The starting design is a 73-residue minibinder modelled against the UPF0102 protein BN685_00032 from Eubacteriales.

Target: MINQRQELGKEGEDFATNYLQKLGYEIIDRNFECKQGEIDIIAKDKNEYVFIEVKTRQNFHYGMPCEAVDERKQKHIWNATRYYIYSHKLEDQYIRIDVIEIYKRKNRFYLHHIKQIK

Starting design: GVAELLAELERLSEKVQKMPERDQAETSQEMMAVFFAARDEAKRTLSPEAERRAREFGLRILAEQGIVEVDER

The predicted pose of the binder on its target:
Amino acid sequence: MINQRQELGKEGEDFATNYLQKLGYEIIDRNFECKQGEIDIIAKDKNEYVFIEVKTRQNFHYGMPCEAVDERKQKHIWNATRYYIYSHKLEDQYIRIDVIEIYKRKNRFYLHHIKQIK
Amino acid sequence: GVAELLAELERLSEKVQKMPERDQAETSQEMMAVFFAARDEAKRTLSPEAERRAREFGLRILAEQGIVEVDER
């Protein structure tokens, strides 16, 4: 059974996927997992393979401390990306790692596509 | 009030413009918190027309930083 937190995460990934498709990206895979880590969305933007982490945030209030950057998570996507490149023989391809942040409040969604964090 | 929150949002937007992209996530989260605080205050305290103007102003600031409102599917 999918609980509420799992449902929110899936919802965010669905919005990110739809956003990317509307921009003309080809969606290659979702929820890729390997021993080295995980990648939420793998896509192609023209001639560039794009490896995407999706972060969905819901409970934020003015005056509260911001959520700290999770450097450990970034290391895991990079390791998983290197594994994917090797196992799919993409060493000669242009690649990019992006973050898509989804902010949900009530029935509204706000999306921040942060390109080329690496 | 609303005016002060929108001024803070504008200040955060100017701060983000001066930051390397890798450092922007925390400030962008702060911008969202301020934006929502402004929306909540505007709904509580302003006329419908003034609320609409405040919302549009806030959305413009967000859009300048690449943060877009998307429709629910």
């Amino acid at each position: 059974m999918i609980n509420q937190r799992q449902e929110l995460g899936k919802e965010g990934e669905d919005f990110a996927t739809n956003y990317l498709q509307k921009l003309g990206y080809e969606i290659i895979d979702r929820n890729f997992e390997c021993k080295q880590g995980e990648i939420d969305i793998i896509a192609k933007d023209k001639n560039e393979y794009v490896f995407i982490e999706v972060k969905t945030r819901q409970n934020f209030h003015y005056g509260m401390p911001c959520e700290a950057v999770d450097e450990r998570k970034q290391k895991h996507i990079w390791n998983a990306t290197r594994y994917y490149i090797y196992s799919h023989k993409l060493e000669d391809q242009y690649i990019r790692i992006d973050v898509i942040e989804i902010y949900k409040r009530k029935n509204r969604f706000y999306l921040h596509h942060i390109k080329q964090i690496k | 009030g609303v005016a002060e929150l929108l001024a803070e949002l504008e200040r955060l937007s100017e701060k983000v413009q001066k930051m390397p992209e890798r450092d922007q996530a925390e400030t962008s989260q702060e911008m969202m918190a301020v934006f929502f605080a402004a929306r909540d205050e505007a709904k509580r305290t302003l006329s419908p027309e003034a609320e609409r103007r405040a919302r549009e102003f806030g959305l413009r600031i967000l859009a300048e930083q690449g943060i877009v409102e998307v429709d629910e599917r």

The binder's second helix supplies much of the interface: Met32, Phe35 and Phe36 meet target Tyr110, Val34 and Ala37 rest against target Tyr62, and Asp40 pairs with target Arg105. Near the binder's C terminus, a short strand forms backbone hydrogen bonds with target Phe109 and Leu111. All structures and binding outcomes here are computed predictions, not measurements.

## Trial 1: Asp40Arg

Asp40Arg is predicted to be neutral and is not kept. The salt bridge to target Arg105 disappears, and the arginine finds no stable partner. New contacts elsewhere, with target Phe60, His61 and His112, may compensate.

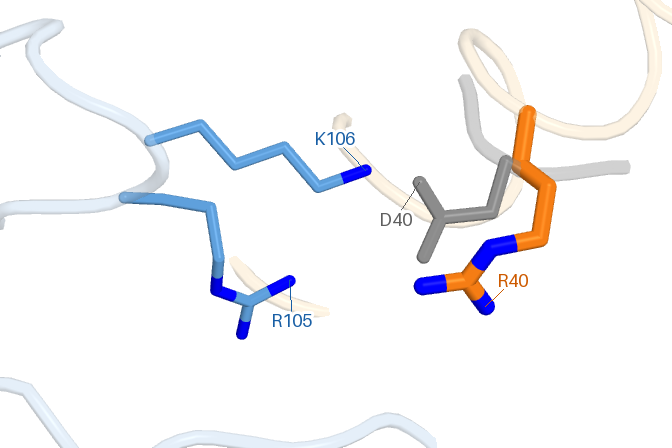
Asp40Arg near target Arg105 and Lys106, with the old side chain gray, the new one orange and target residues blue. Each close-up shows one of several predicted models, with close polar atoms joined by dashes; the discussion ignores those that don't recur across predictions.

## Trial 2: Ile67Leu

Ile67Leu is expected to hurt, so isoleucine stays. This loop residue lies against target His112, but with leucine the binder cannot be placed reliably, leaving the cause uncertain.

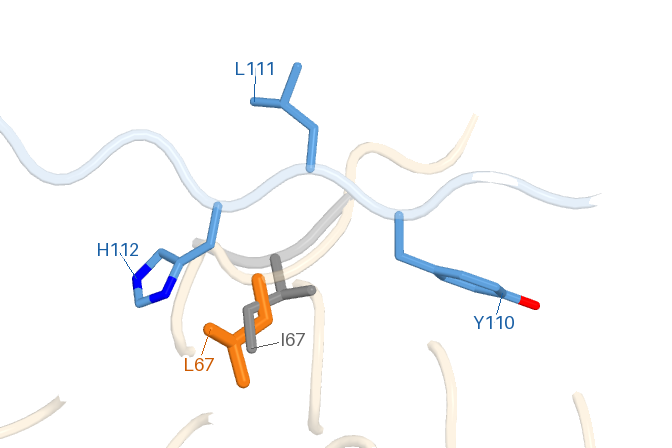
Ile67Leu overlaid on the earlier pose, beside target Tyr110, Leu111 and His112.

## Trial 3: Glu30Gln + Val68Tyr

Glu30Gln + Val68Tyr leaves predicted affinity about the same and is set aside. Glutamine still touches target Cys66. Tyrosine keeps the strand's hydrogen bond to target Leu111, which uses only backbone atoms.

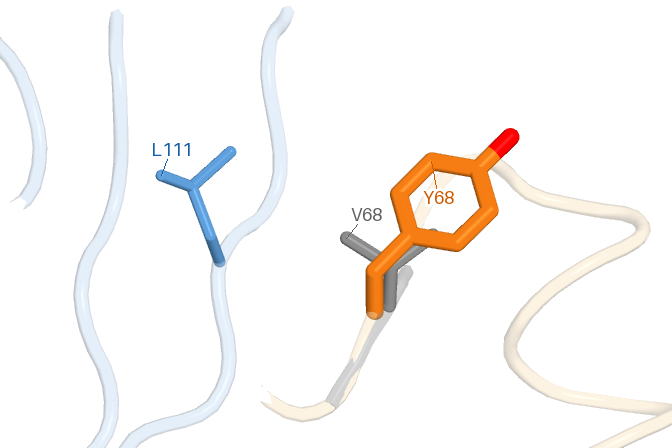
Val68Tyr beside target Leu111.

## Trial 4: Leu5Phe

Leu5Phe is expected to make little difference and is not adopted. Either side chain reaches from the first helix to target Tyr62, and the aromatic ring adds no new partner.

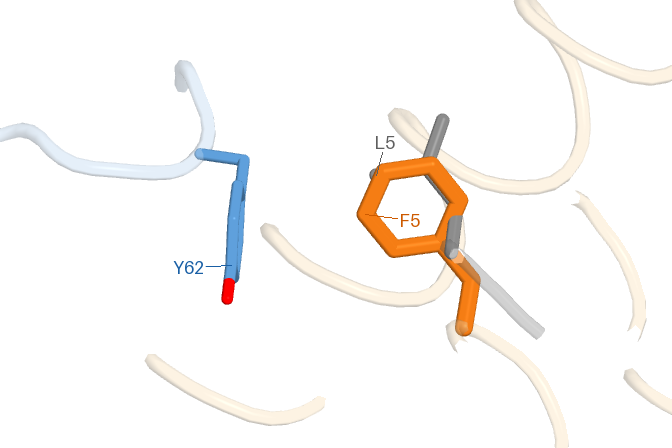
Leu5Phe beside target Tyr62.

## Trial 5: Ala25Arg

Ala25Arg is predicted to strengthen binding and enters the working design. From the second helix, alanine only grazes target Glu101. Arginine forms salt bridges with target Glu53 and Glu101 and lies against target Val69, Val99 and Ile114. A charged tip on a long hydrocarbon stem seems to suit this mixed site, despite the positive target Arg57 nearby. Binder Ser28 also gains a hydrogen bond to target His112.

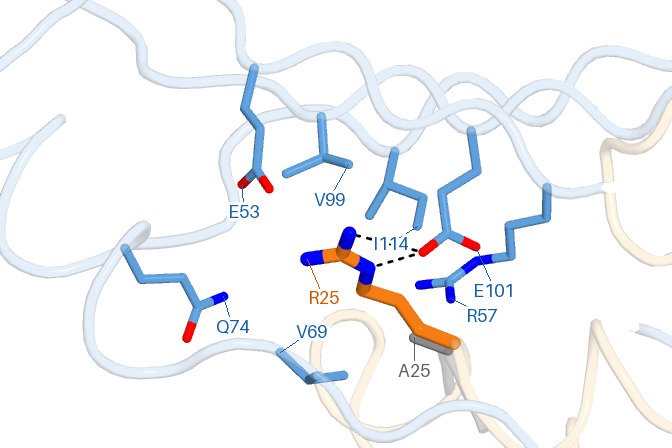
Ala25Arg among target Glu53, Arg57, Val69, Val99, Glu101 and Ile114.

## Trial 6: Gln65Glu

With Gln65Glu, predicted binding is essentially unchanged, and glutamine stays. Both residues hydrogen-bond from the third helix to target His112 through the backbone, which may explain why the added charge matters little.

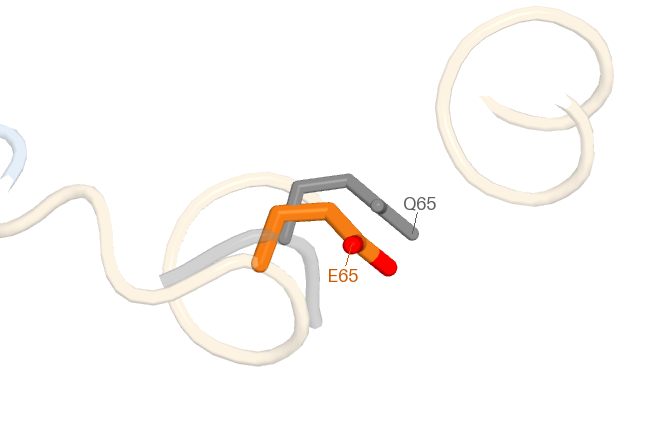
Gln65Glu, with no target residue close enough to be drawn.

## Trial 7: Ala37Trp

Ala37Trp is predicted to be deleterious and is dropped. Tryptophan touches target Tyr62 as alanine does, but binder Arg25 loses its salt bridge to target Glu53, and binder Ala33 leaves target His61. The bulky ring may shift how the helix sits.

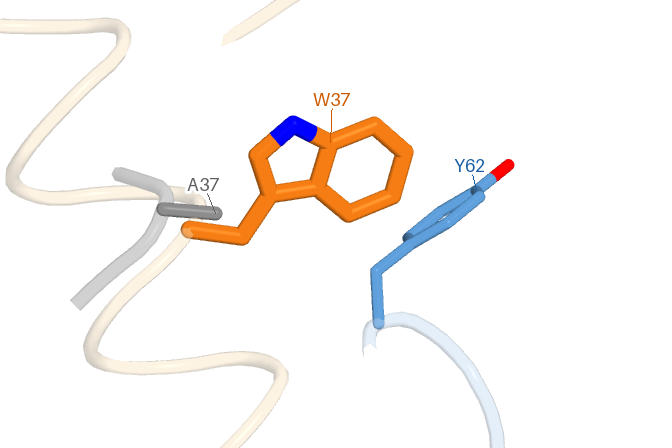
Ala37Trp beside target Tyr62.

## Trial 8: Glu21Val + Asp71Gly

With Glu21Val + Asp71Gly, predicted affinity is higher, and both changes carry forward. Valine, early in the second helix, keeps the contact with target Ile114 and adds target Ile117. In the strand, an aspartate that skims target Phe15 gives way to a glycine that pairs backbones with target Phe109. Binder Arg73 gains a salt bridge to target Glu11, while binder Glu69 loses its hydrogen bond to target Tyr110. Nonpolar packing, longer strand pairing or both could be responsible.

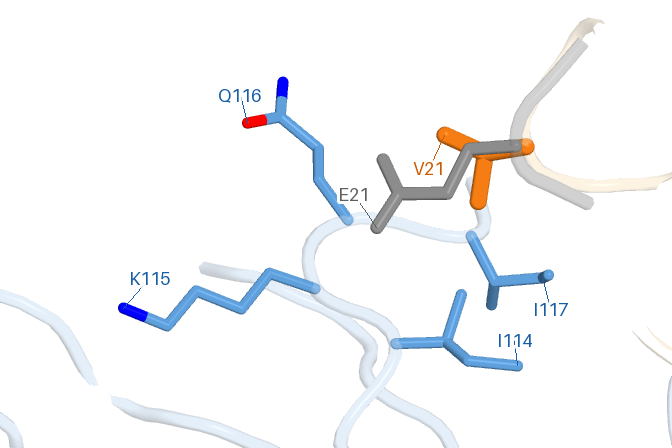
Glu21Val near target Ile114, Lys115, Gln116 and Ile117.

## Trial 9: Ser28Gly

Ser28Gly is expected neither to help nor to hurt, and serine remains. Its hydrogen bond from the second helix to target His112 is lost, perhaps offset by gains such as a backbone bond between binder Gly66 and target His113.

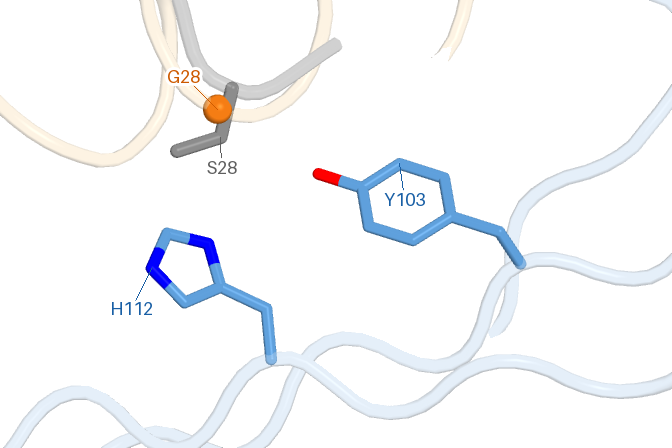
Ser28Gly near target Tyr103 and His112.

## Trial 10: Val16Met + Val21Leu

Val16Met + Val21Leu is predicted to bind better and becomes the working design. Methionine reaches target His112 from the first helix, where valine has no lasting contact. Leucine holds target Ile117 but gives up Ile114, and binder Ser28 gains a hydrogen bond to target Tyr103. Methionine's reach is a plausible contributor, though the pair's effects cannot be separated.

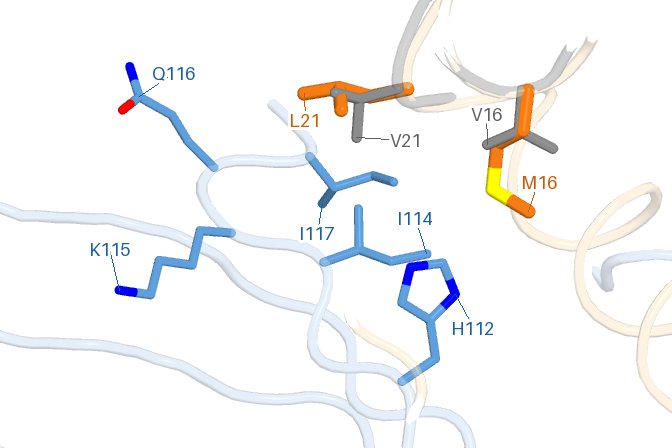
Val16Met + Val21Leu near target His112, Ile114 and Ile117.

## Trial 11: Glu26Trp + Gly66Thr

Glu26Trp + Gly66Thr is predicted to weaken binding greatly and is discarded. On the second helix, tryptophan covers target Cys66 and Val69, which glutamate only brushes, while binder Glu30 loses target Cys66. Threonine, like glycine, hardly meets the target. The contacts do not explain so large a drop; crowding by the ring or strain in the loop might.

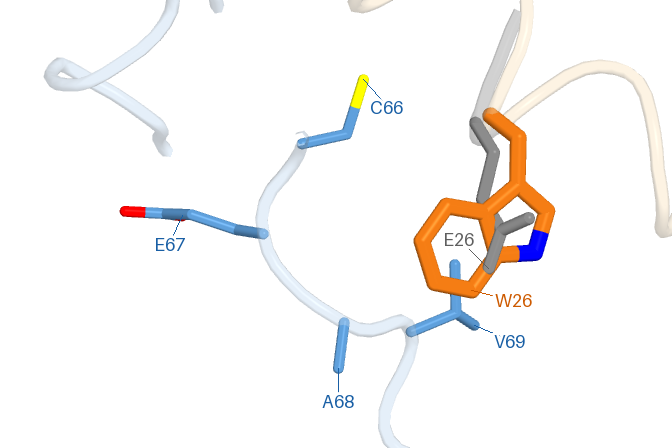
Glu26Trp near target Cys66, Glu67, Ala68 and Val69.

## Trial 12: Val68Pro

Val68Pro is expected to hurt badly, so valine stays. A backbone bond to target Leu111 survives, but the one from binder Gln65 to target His112 goes. Since tyrosine is tolerated here, the likely problem is proline's constrained backbone and missing amide hydrogen, both awkward in a paired strand.

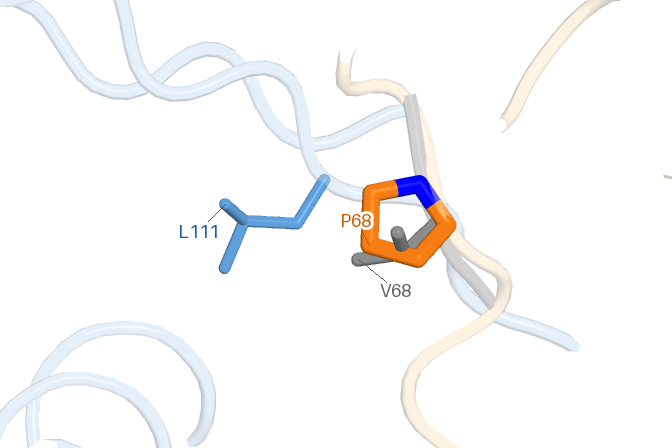
Val68Pro beside target Leu111.

## Trial 13: Ile67Phe

Ile67Phe is predicted to be neutral and is not kept. The ring preserves the contact with target His112, while other contacts come and go, including loss of the salt bridge to target Arg105. Why phenylalanine is tolerated here and leucine is not remains unclear.

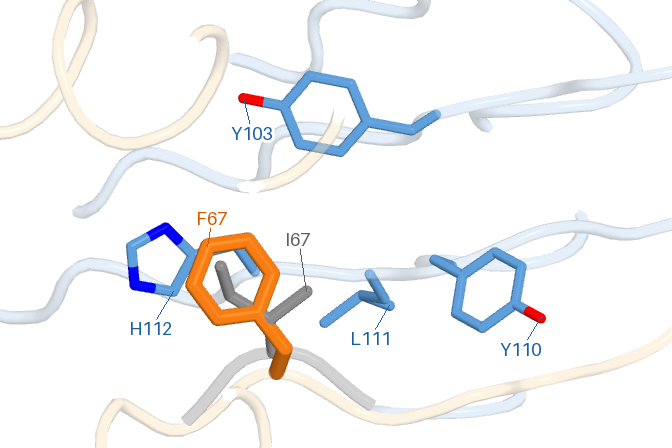
Ile67Phe near target Tyr103, Tyr110, Leu111 and His112.

## Trial 14: Arg25Met

With Arg25Met, predicted affinity is far lower, and arginine is retained. Methionine makes nonpolar contact with target Val69 and Ile114 but cannot form the salt bridges to target Glu53 and Glu101. Taken with the alanine result, this suggests that the site needs positive charge as well as length.

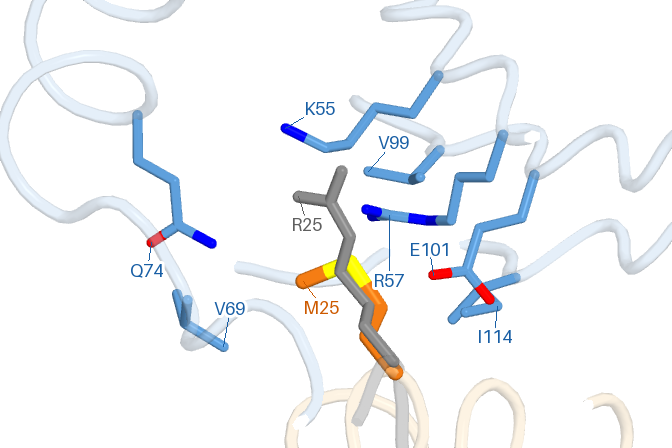
Arg25Met among target Arg57, Val69, Val99, Glu101 and Ile114.

## Trial 15: Gln24Ala + Glu26Gln

Gln24Ala + Glu26Gln is predicted to bind about as well as the working design, which stays unchanged. Both positions lie on the second helix at the fringe of the interface. Alanine gives up only glancing contact with target His112 and Ile114, and glutamine skims the same target loop as glutamate.

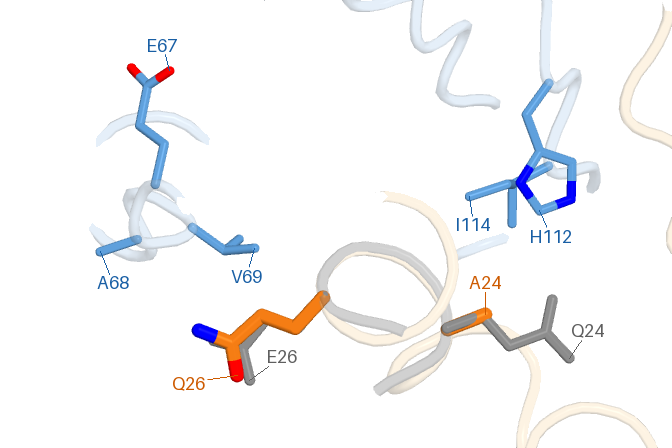
Gln24Ala + Glu26Gln near target Ala68, Val69, His112 and Ile114.

## Trial 16: Leu21Arg

Leu21Arg is expected to help and is carried forward. Where leucine touches target Ile117, arginine lies along target Ile114 and hydrogen-bonds to the backbone of target Lys115. The benefit probably comes from combining nonpolar contact with a polar anchor, as no salt bridge forms here.

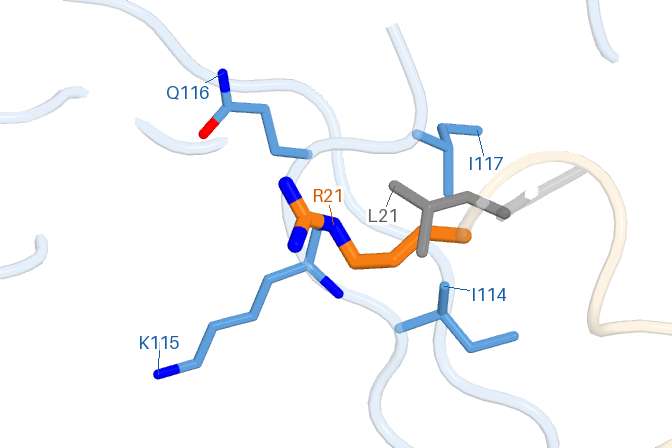
Leu21Arg near target Ile114, Lys115, Gln116 and Ile117.

## Trial 17: Met32Asp + Arg55Trp

Met32Asp + Arg55Trp is predicted to be strongly deleterious and is rejected. The binder adopts a different pose. Methionine's contacts with target Phe60, Tyr103 and Tyr110 give way to an aspartate hydrogen bond with target His112. On the third helix, arginine sits near target Arg108, whereas tryptophan meets target Phe60 and Tyr103. Placing a charge against the aromatic patch is probably costly, but either change could drive the rearrangement.

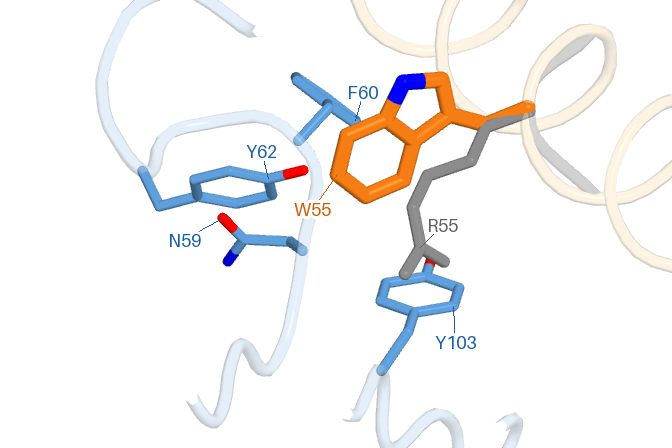
Arg55Trp near target Phe60, Tyr62 and Tyr103, with the old binder overlaid on the new pose.

## The final design

The best design comes from trial 16 and carries Val16Met + Glu21Arg + Ala25Arg + Asp71Gly. It is predicted to bind far better than the start, with a confidently modelled interface.

Final design: GVAELLAELERLSEKMQKMPRRDQRETSQEMMAVFFAARDEAKRTLSPEAERRAREFGLRILAEQGIVEVGER

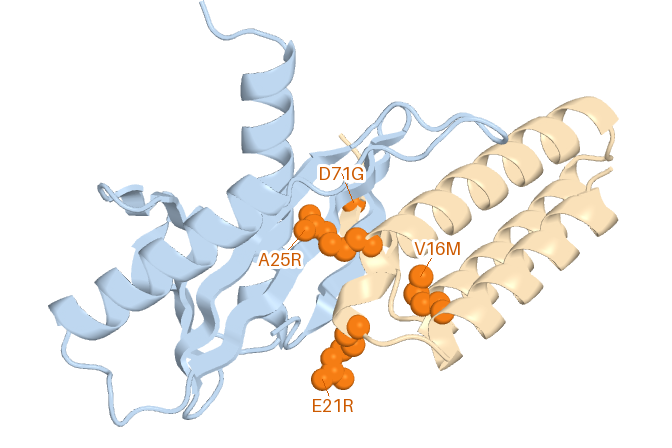
The final complex, with the target pale blue, the binder pale orange and side chains that differ from the start as orange spheres.

## What this target wants

The predictions favor a long, positive side chain at binder position 25, where arginine reaches target Glu53 and Glu101 and outperforms alanine and methionine. They also favor arginine at binder position 21, for packing and a bond to the target backbone. Binder Met32, Phe35 and Phe36 provide nonpolar cover for the patch formed by target Phe60, Tyr103 and Tyr110, though none is tested alone. Binder residues 68 to 71 should remain able to pair as a strand with target Phe109 and Leu111. Binder Met16 and Gly71 are worth keeping, although each arrives alongside another change.

The predictions disfavor proline at binder position 68, tryptophan at 37 and leucine at 67, as well as the pairs Glu26Trp + Gly66Thr and Met32Asp + Arg55Trp. The modest substitutions tried at binder positions 24, 26, 30 and 65 are tolerated but offer no predicted gain.